# Side-chain swaps in a nanobody against a Lentisphaerota monooxygenase

The target was an antibiotic biosynthesis monooxygenase from Lentisphaerota, possibly a single domain of it.

Target sequence: MIYVLATSELNEGCKEKFLEIVKANVPKVLAEEGCIMYTPTVDFPSGLSAQKEVRANSVTFIEGWESMDHLMKHLQSAHMAEFRKNVNGMRKSSTMNVVTPA

Starting nanobody (VHH), numbered sequentially along the chain: QVQLQESGGGLVQAGGSLRLSCAASGYTDSDVIDAWYRQAPGKEREFVAAILDDGSTFYADSVKGRFTISRDNAKNTVYLQMNSLKPEDTAVYYCAAFGRRGFPRKKYWGQGTQVTVSS

A model of the two together, with the target as the first chain:
Amino acid sequence: MIYVLATSELNEGCKEKFLEIVKANVPKVLAEEGCIMYTPTVDFPSGLSAQKEVRANSVTFIEGWESMDHLMKHLQSAHMAEFRKNVNGMRKSSTMNVVTPA
Amino acid sequence: QVQLQESGGGLVQAGGSLRLSCAASGYTDSDVIDAWYRQAPGKEREFVAAILDDGSTFYADSVKGRFTISRDNAKNTVYLQMNSLKPEDTAVYYCAAFGRRGFPRKKYWGQGTQVTVSS
Repeated sequence: MIYVLATSELNEGCKEKFLEIVKANVPKVLAEEGCIMYTPTVDFPSGLSAQKEVRANSVTFIEGWESMDHLMKHLQSAHMAEFRKNVNGMRKSSTMNVVTPA
Repeated sequence: QVQLQESGGGLVQAGGSLRLSCAASGYTDSDVIDAWYRQAPGKEREFVAAILDDGSTFYADSVKGRFTISRDNAKNTVYLQMNSLKPEDTAVYYCAAFGRRGFPRKKYWGQGTQVTVSS
């Protein structure tokens, strides 16, 4: 069981188009073997002090995969290659945290 | 438990049309992603079309302009209208539904319906 938290910081003006491309890809990812969850999210204005910023140009993917092998197959898939091509130039930076239950 | 049942497949001449239906039975969640996939013999299952919970639709490039996905929430039924059919559209067509809630997300597949397009 592998969870992934992947955040993309988007270039100014790219968020709406980026999310449209993401939405087109979601059903392809959900159909992958070993995909437990694949959910693009945006920051929620919680009002909690520990949430230091509501990031206007960030998209966070909350993912679940049955194994590291399934995650690797996902990253190497044709639809992910097409996704990366279609969003080329839209992302300023990205981070990824790959975690497992403690 | 949700069950998905495809219907409307069959044999059709190239250039013809078919309408596939996918009926859900059991409980249904109105916040689902509905999708169609197809698998030709000896090939991997490939994406055809999806309609998301917000109503947005998406299509594979190979079917864009020829196929239309739609959903009737009152009937718990998803449709795939297939026009201008080509022999390369020949495949078993599967409907799928992906729940919005839960961890893991609920994933449902139909049994498939054969579409055969003769030249």

All structures and all gains or losses in binding were computed predictions, and none was checked by experiment.

## Mutant 1: Ile50, Trp98 and Ala103

The nanobody with isoleucine in place of Ala50, tryptophan in place of Phe98 and alanine in place of Phe103 ranked far worse than the start, which remained the parent. Ala50 had rested on target Pro27, Phe98 on target Leu30 and Ala31, and Phe103 on target Tyr3 and Met37. No reliable complex emerged. Crowding against the target helix or the loss of a ring could have been responsible.

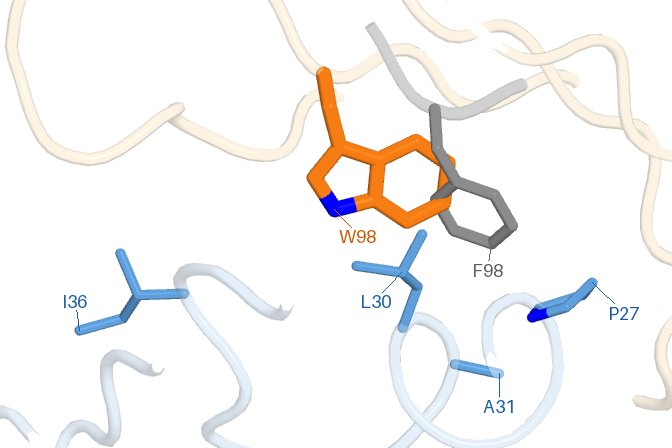
Tryptophan in place of Phe98 near target Pro27, Leu30, Ala31 and Ile36, with the old side chain gray, the new one orange and target residues blue. Each close-up shows one of several predicted models, with close polar atoms joined by dashes; a bond that most other predictions lack is treated as absent in the text.

## Mutant 2: Leu58 and Asp103

Leucine in place of Phe58 with aspartate in place of Phe103 ranked far worse than the parent. Phe58, in CDR2, had covered target Glu20, Lys23 and Ala24, and the mutant's placement was uncertain. Leucine may have covered that patch less well, or aspartate's charge may have been unwelcome beside target Met37.

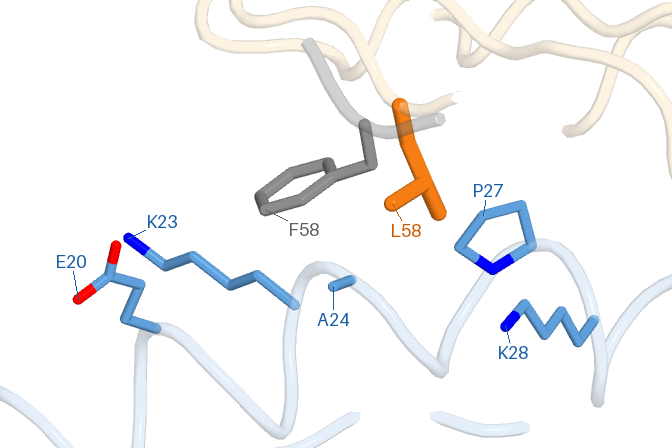
Leucine in place of Phe58, with target Glu20, Lys23 and Ala24.

## Mutant 3: Val104 and Ile105

With valine in place of Pro104 and isoleucine in place of Arg105, the design ranked better and became the parent. Valine touched target Ile36, as proline had. Ile105 kept the backbone hydrogen bond to target Ile36 and exchanged packing on target Met37 for Leu30 and Ile36. That nonpolar fit may have helped, though neither swap was tested alone.

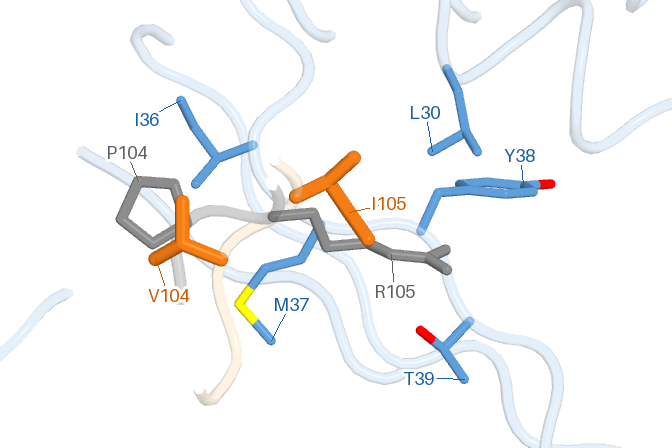
Isoleucine in place of Arg105 and valine in place of Pro104, near target Leu30, Ile36 and Met37.

## Mutant 4: Ile98 and Ser107

Isoleucine in place of Phe98 and serine in place of Lys107 made the ranking far worse. Lys107 had hydrogen-bonded to the target backbone around Leu30 and Cys35, which serine was probably too short to reach. The ring on target Leu30 and Ala31 went too, and no dependable binding mode was found.

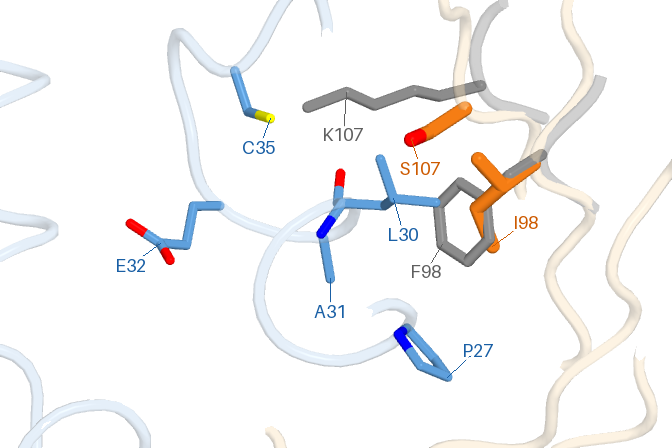
Isoleucine in place of Phe98 and serine in place of Lys107, overlaid on the parent's pose near target Leu30, Ala31, Glu32 and Cys35.

## Mutant 5: Lys52 and Ile54

A mutant carrying lysine in place of Leu52 and isoleucine in place of Asp54 ranked far worse. Both original residues had held target Lys23, leucine by packing and aspartate by a salt bridge. The new contacts could not be assigned, but removing the acid and adding a positive charge plausibly turned attraction into repulsion.

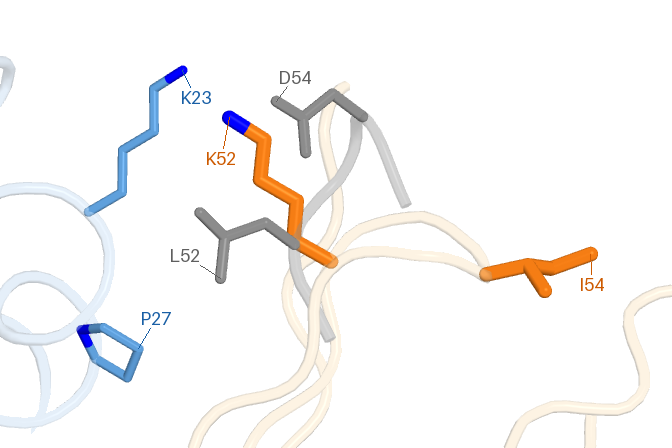
Lysine in place of Leu52 and isoleucine in place of Asp54, beside target Lys23 and Pro27.

## Mutant 6: Lys50 and Tyr58

Lysine in place of Ala50, paired with tyrosine in place of Phe58, ranked far worse. Ala50 had sat against target Pro27, and Phe58 against target Lys23 and Ala24. A long, charged chain where a methyl group had fitted seemed the likelier problem, although there was no trustworthy structure to confirm it.

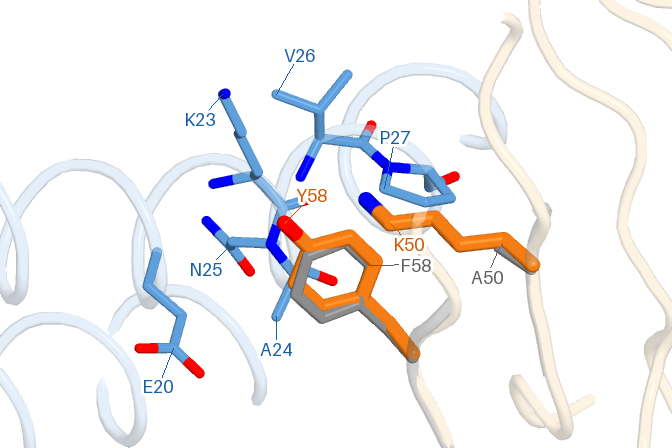
Tyrosine in place of Phe58 and lysine in place of Ala50, overlaid on the parent's pose near target Glu20, Lys23, Ala24 and Pro27.

## Mutant 7: Leu33, Tyr54 and Lys98

Together, leucine in place of Ile33, tyrosine in place of Asp54 and lysine in place of Phe98 ranked far worse. Ile33, in CDR1, had only grazed target Val26, Pro27 and Leu30. The mutant could not be placed reliably, perhaps because it gave up the salt bridge to target Lys23 and brought charge to the nonpolar patch beneath Phe98.

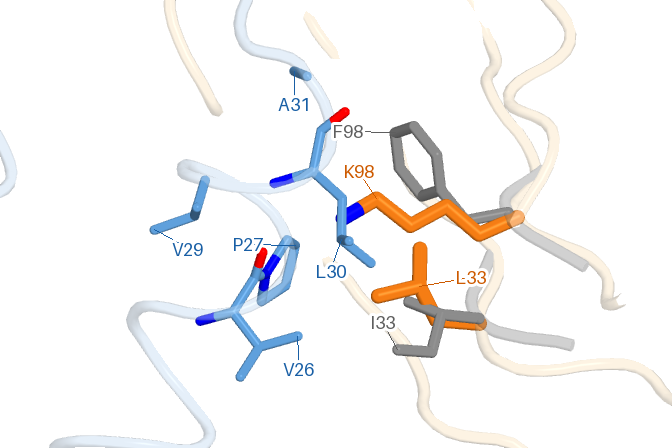
Lysine in place of Phe98 and leucine in place of Ile33, overlaid on the parent's pose near target Val26, Pro27, Leu30 and Ala31.

## Mutant 8: Ser102 and Pro104

Serine in place of Gly102 and proline in place of Val104 ranked better, and both were carried forward. Neither glycine nor serine made steady contact, and the restored proline met target Ile36 as valine had. Between them, however, binder Phe103 gained packing on target Tyr3 and Ile36. Both swaps restricted backbone freedom, so they may have steadied CDR3.

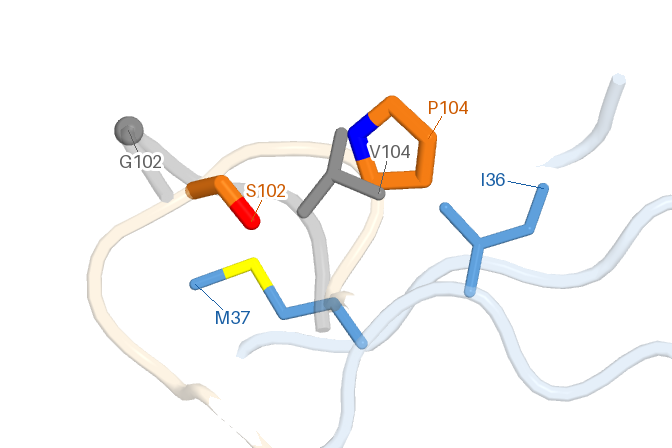
Proline in place of Val104 and serine in place of Gly102, with target Ile36 and Met37.

## Mutant 9: Ile98 and Pro100

With isoleucine in place of Phe98 and proline in place of Arg100, the design ranked far worse than its new parent. Arg100 had merely brushed target Tyr38, Thr39 and Pro40. The predicted complex was unreliable. Proline might have distorted the loop, but removing the ring from target Leu30 and Ala31, as in mutant 4, was also suspect.

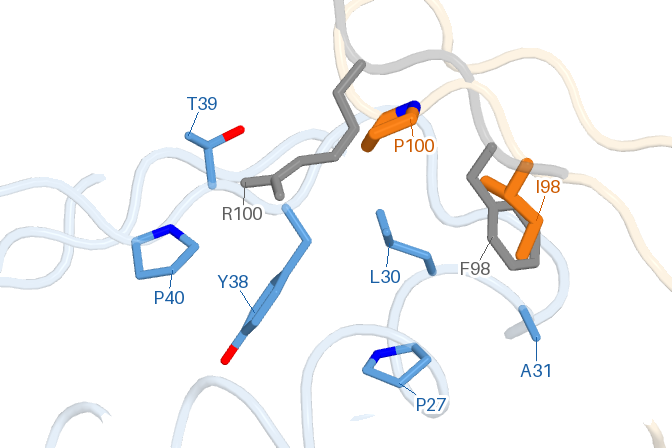
Isoleucine in place of Phe98 and proline in place of Arg100, near target Leu30, Ala31, Tyr38 and Pro40.

## Mutant 10: Trp58 and Lys105

Tryptophan in place of Phe58 plus lysine in place of Ile105 ranked far worse. In the parent, Ile105 lay among target Leu30, Ile36 and Met37. Lysine may have suited that surface poorly, or tryptophan may have been too bulky against target Glu20, Lys23 and Ala24. No convincing pose was available to distinguish these explanations.

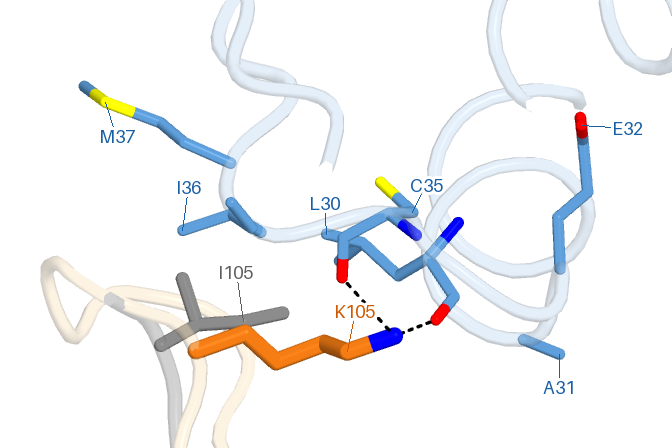
Lysine in place of Ile105, near target Leu30, Ile36 and Met37.

## Mutant 11: Leu98

On its own, leucine in place of Phe98 ranked far worse. Phenylalanine had spanned target Leu30 and Ala31, whereas leucine reached only Leu30. Binder Asp61 also came close to the like-charged target Glu82. This isolated swap suggested that hydrophobicity was not enough here, and that the breadth of the ring mattered.

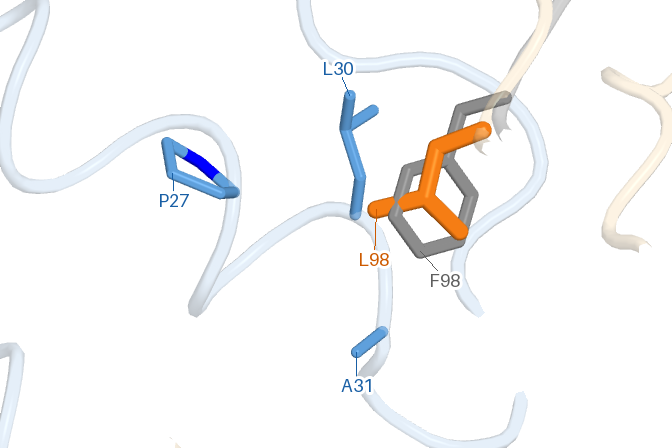
Leucine in place of Phe98, beside target Pro27, Leu30 and Ala31.

## Mutant 12: Phe52 and Ser98

Phenylalanine in place of Leu52 and serine in place of Phe98 gave a far worse ranking. Leu52 had leaned on target Lys23, but whether a ring could do so stayed unclear without a credible complex. Small, polar serine was unlikely to cover target Leu30 and Ala31, which may have been enough to explain the drop.

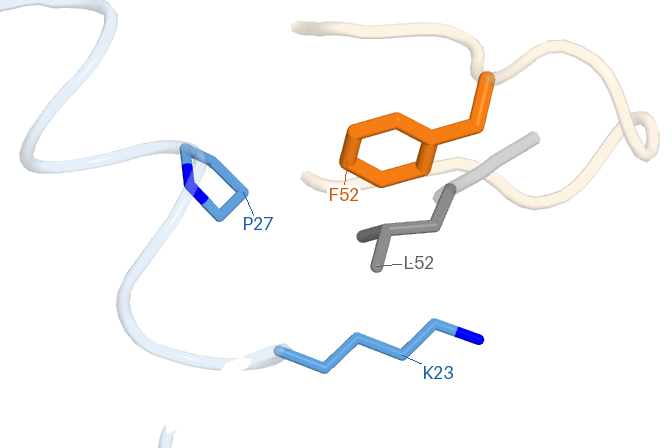
Phenylalanine in place of Leu52, beside target Lys23 and Pro27.

## Mutant 13: Arg58 and Met98

The mutant with arginine in place of Phe58 and methionine in place of Phe98 ranked far worse. The rings had lain along the target's helical surface, one around Ala24 and the other around Leu30. Flexible chains were probably poor substitutes for those flat faces, and the binding mode was left unresolved.

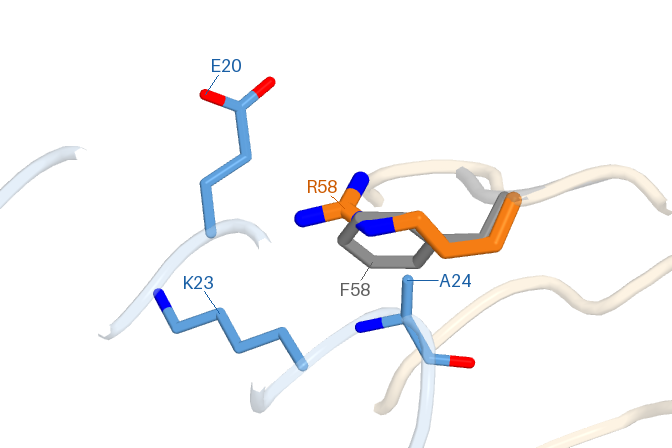
Arginine in place of Phe58, with target Glu20, Lys23 and Ala24.

## Mutant 14: Tyr58, Tyr100 and Arg105

Tyrosine in place of Phe58, tyrosine in place of Arg100 and arginine in place of Ile105 ranked better, and this mutant became the parent. Tyr100 settled on target Pro40, which arginine had only skimmed. Tyr58 kept target Lys23 and Ala24 but not Glu20. Arg105 retained packing on target Ile36 and Met37 while losing Leu30 and the backbone hydrogen bond.

Elsewhere, binder Pro104 gained target Met37 and binder Lys107 gained packing on target Leu30, while binder Phe103 lost its contacts. The ring against Pro40 may have outweighed the losses, but its share was not isolated.

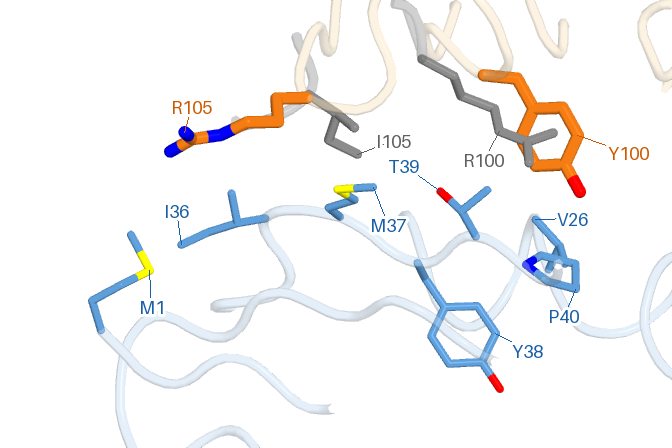
Arginine in place of Ile105 and tyrosine in place of Arg100, near target Ile36, Met37 and Pro40.

## Mutant 15: Lys52, Ile105 and Arg107

With lysine in place of Leu52, isoleucine in place of Arg105 and arginine in place of Lys107, the design ranked far worse. Lys52 lost leucine's contact with target Lys23. Ile105 met target Leu30, Cys35 and Ile36 and restored the backbone bond, while Arg107 kept lysine's hydrogen bonds but not its packing on target Leu30. Binder Phe103 regained its contacts, but Tyr100 left target Pro40 and Pro104 left target Met37. Repulsion between binder Lys52 and target Lys23 was a plausible cause, consistent with mutant 5.

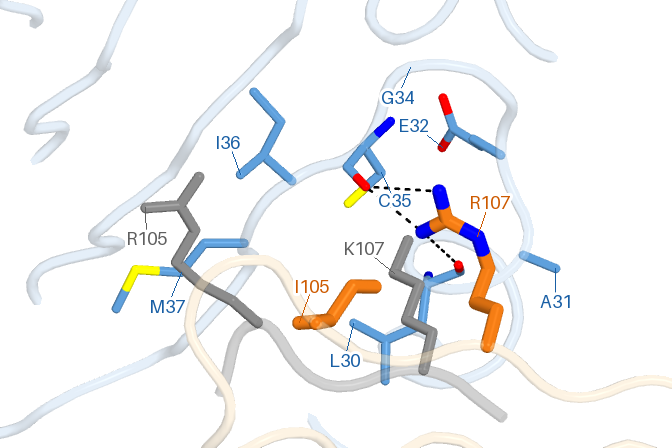
Arginine in place of Lys107 and isoleucine in place of Arg105, near target Leu30, Cys35 and Ile36.

## Mutant 16: Tyr52

Tyrosine in place of Leu52 ranked better and was kept. It preserved the packing on target Lys23 and added a hydrogen bond to that residue's backbone. Binder Tyr58 also gained a hydrogen bond to target Glu20. In CDR3, Phe103 took over from Pro104 on target Met37, and Arg105 and Lys107 lost packing on target Ile36 and Leu30, respectively. The added polar contacts probably accounted for the gain.

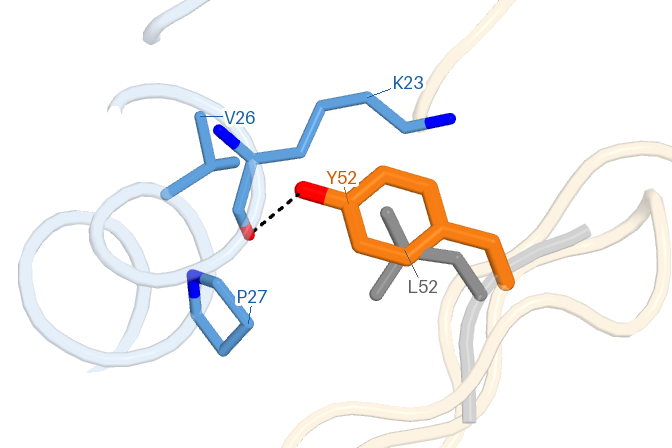
Tyrosine in place of Leu52, beside target Lys23, Val26 and Pro27.

## What the target wants from a binder

Mutant 16 was the best design and ranked far better than the start, with a confidently predicted interface. Its net changes were Tyr52, Tyr58, Tyr100 and Ser102.

Final sequence: QVQLQESGGGLVQAGGSLRLSCAASGYTDSDVIDAWYRQAPGKEREFVAAIYDDGSTYYADSVKGRFTISRDNAKNTVYLQMNSLKPEDTAVYYCAAFGYRSFPRKKYWGQGTQVTVSS

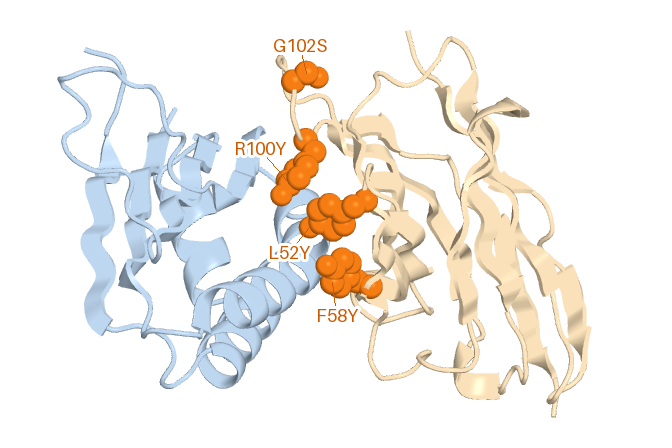
The final complex, with the target pale blue, the binder pale orange and side chains that differ from the start as orange spheres.

The predictions favored aromatic cover along the target's helical surface. The clearest cases were binder Phe98 on target Leu30 and Ala31, and binder Tyr52, whose ring and hydroxyl both suited target Lys23. Nearby, the best design kept acidic Asp54 against target Lys23, Tyr58 against target Glu20 and small Ala50 against target Pro27. Framework Tyr37, Phe47 and Trp109 completed this face but were never varied.

In CDR3, the favored arrangement had a ring at position 100 on target Pro40, Phe103 and Arg105 on target Met37, and hydrogen bonds from Arg105 to target Thr39 and from Lys107 to the target backbone. Positions 104 and 105 also tolerated valine and isoleucine, respectively.

The predictions argued most firmly against replacing Phe98, since every mutant lacking it ranked far worse. They also disfavored lysine at position 52, bulk at position 50 and removal of Asp54, Phe103 or Lys107, though these warnings rested only on combined swaps.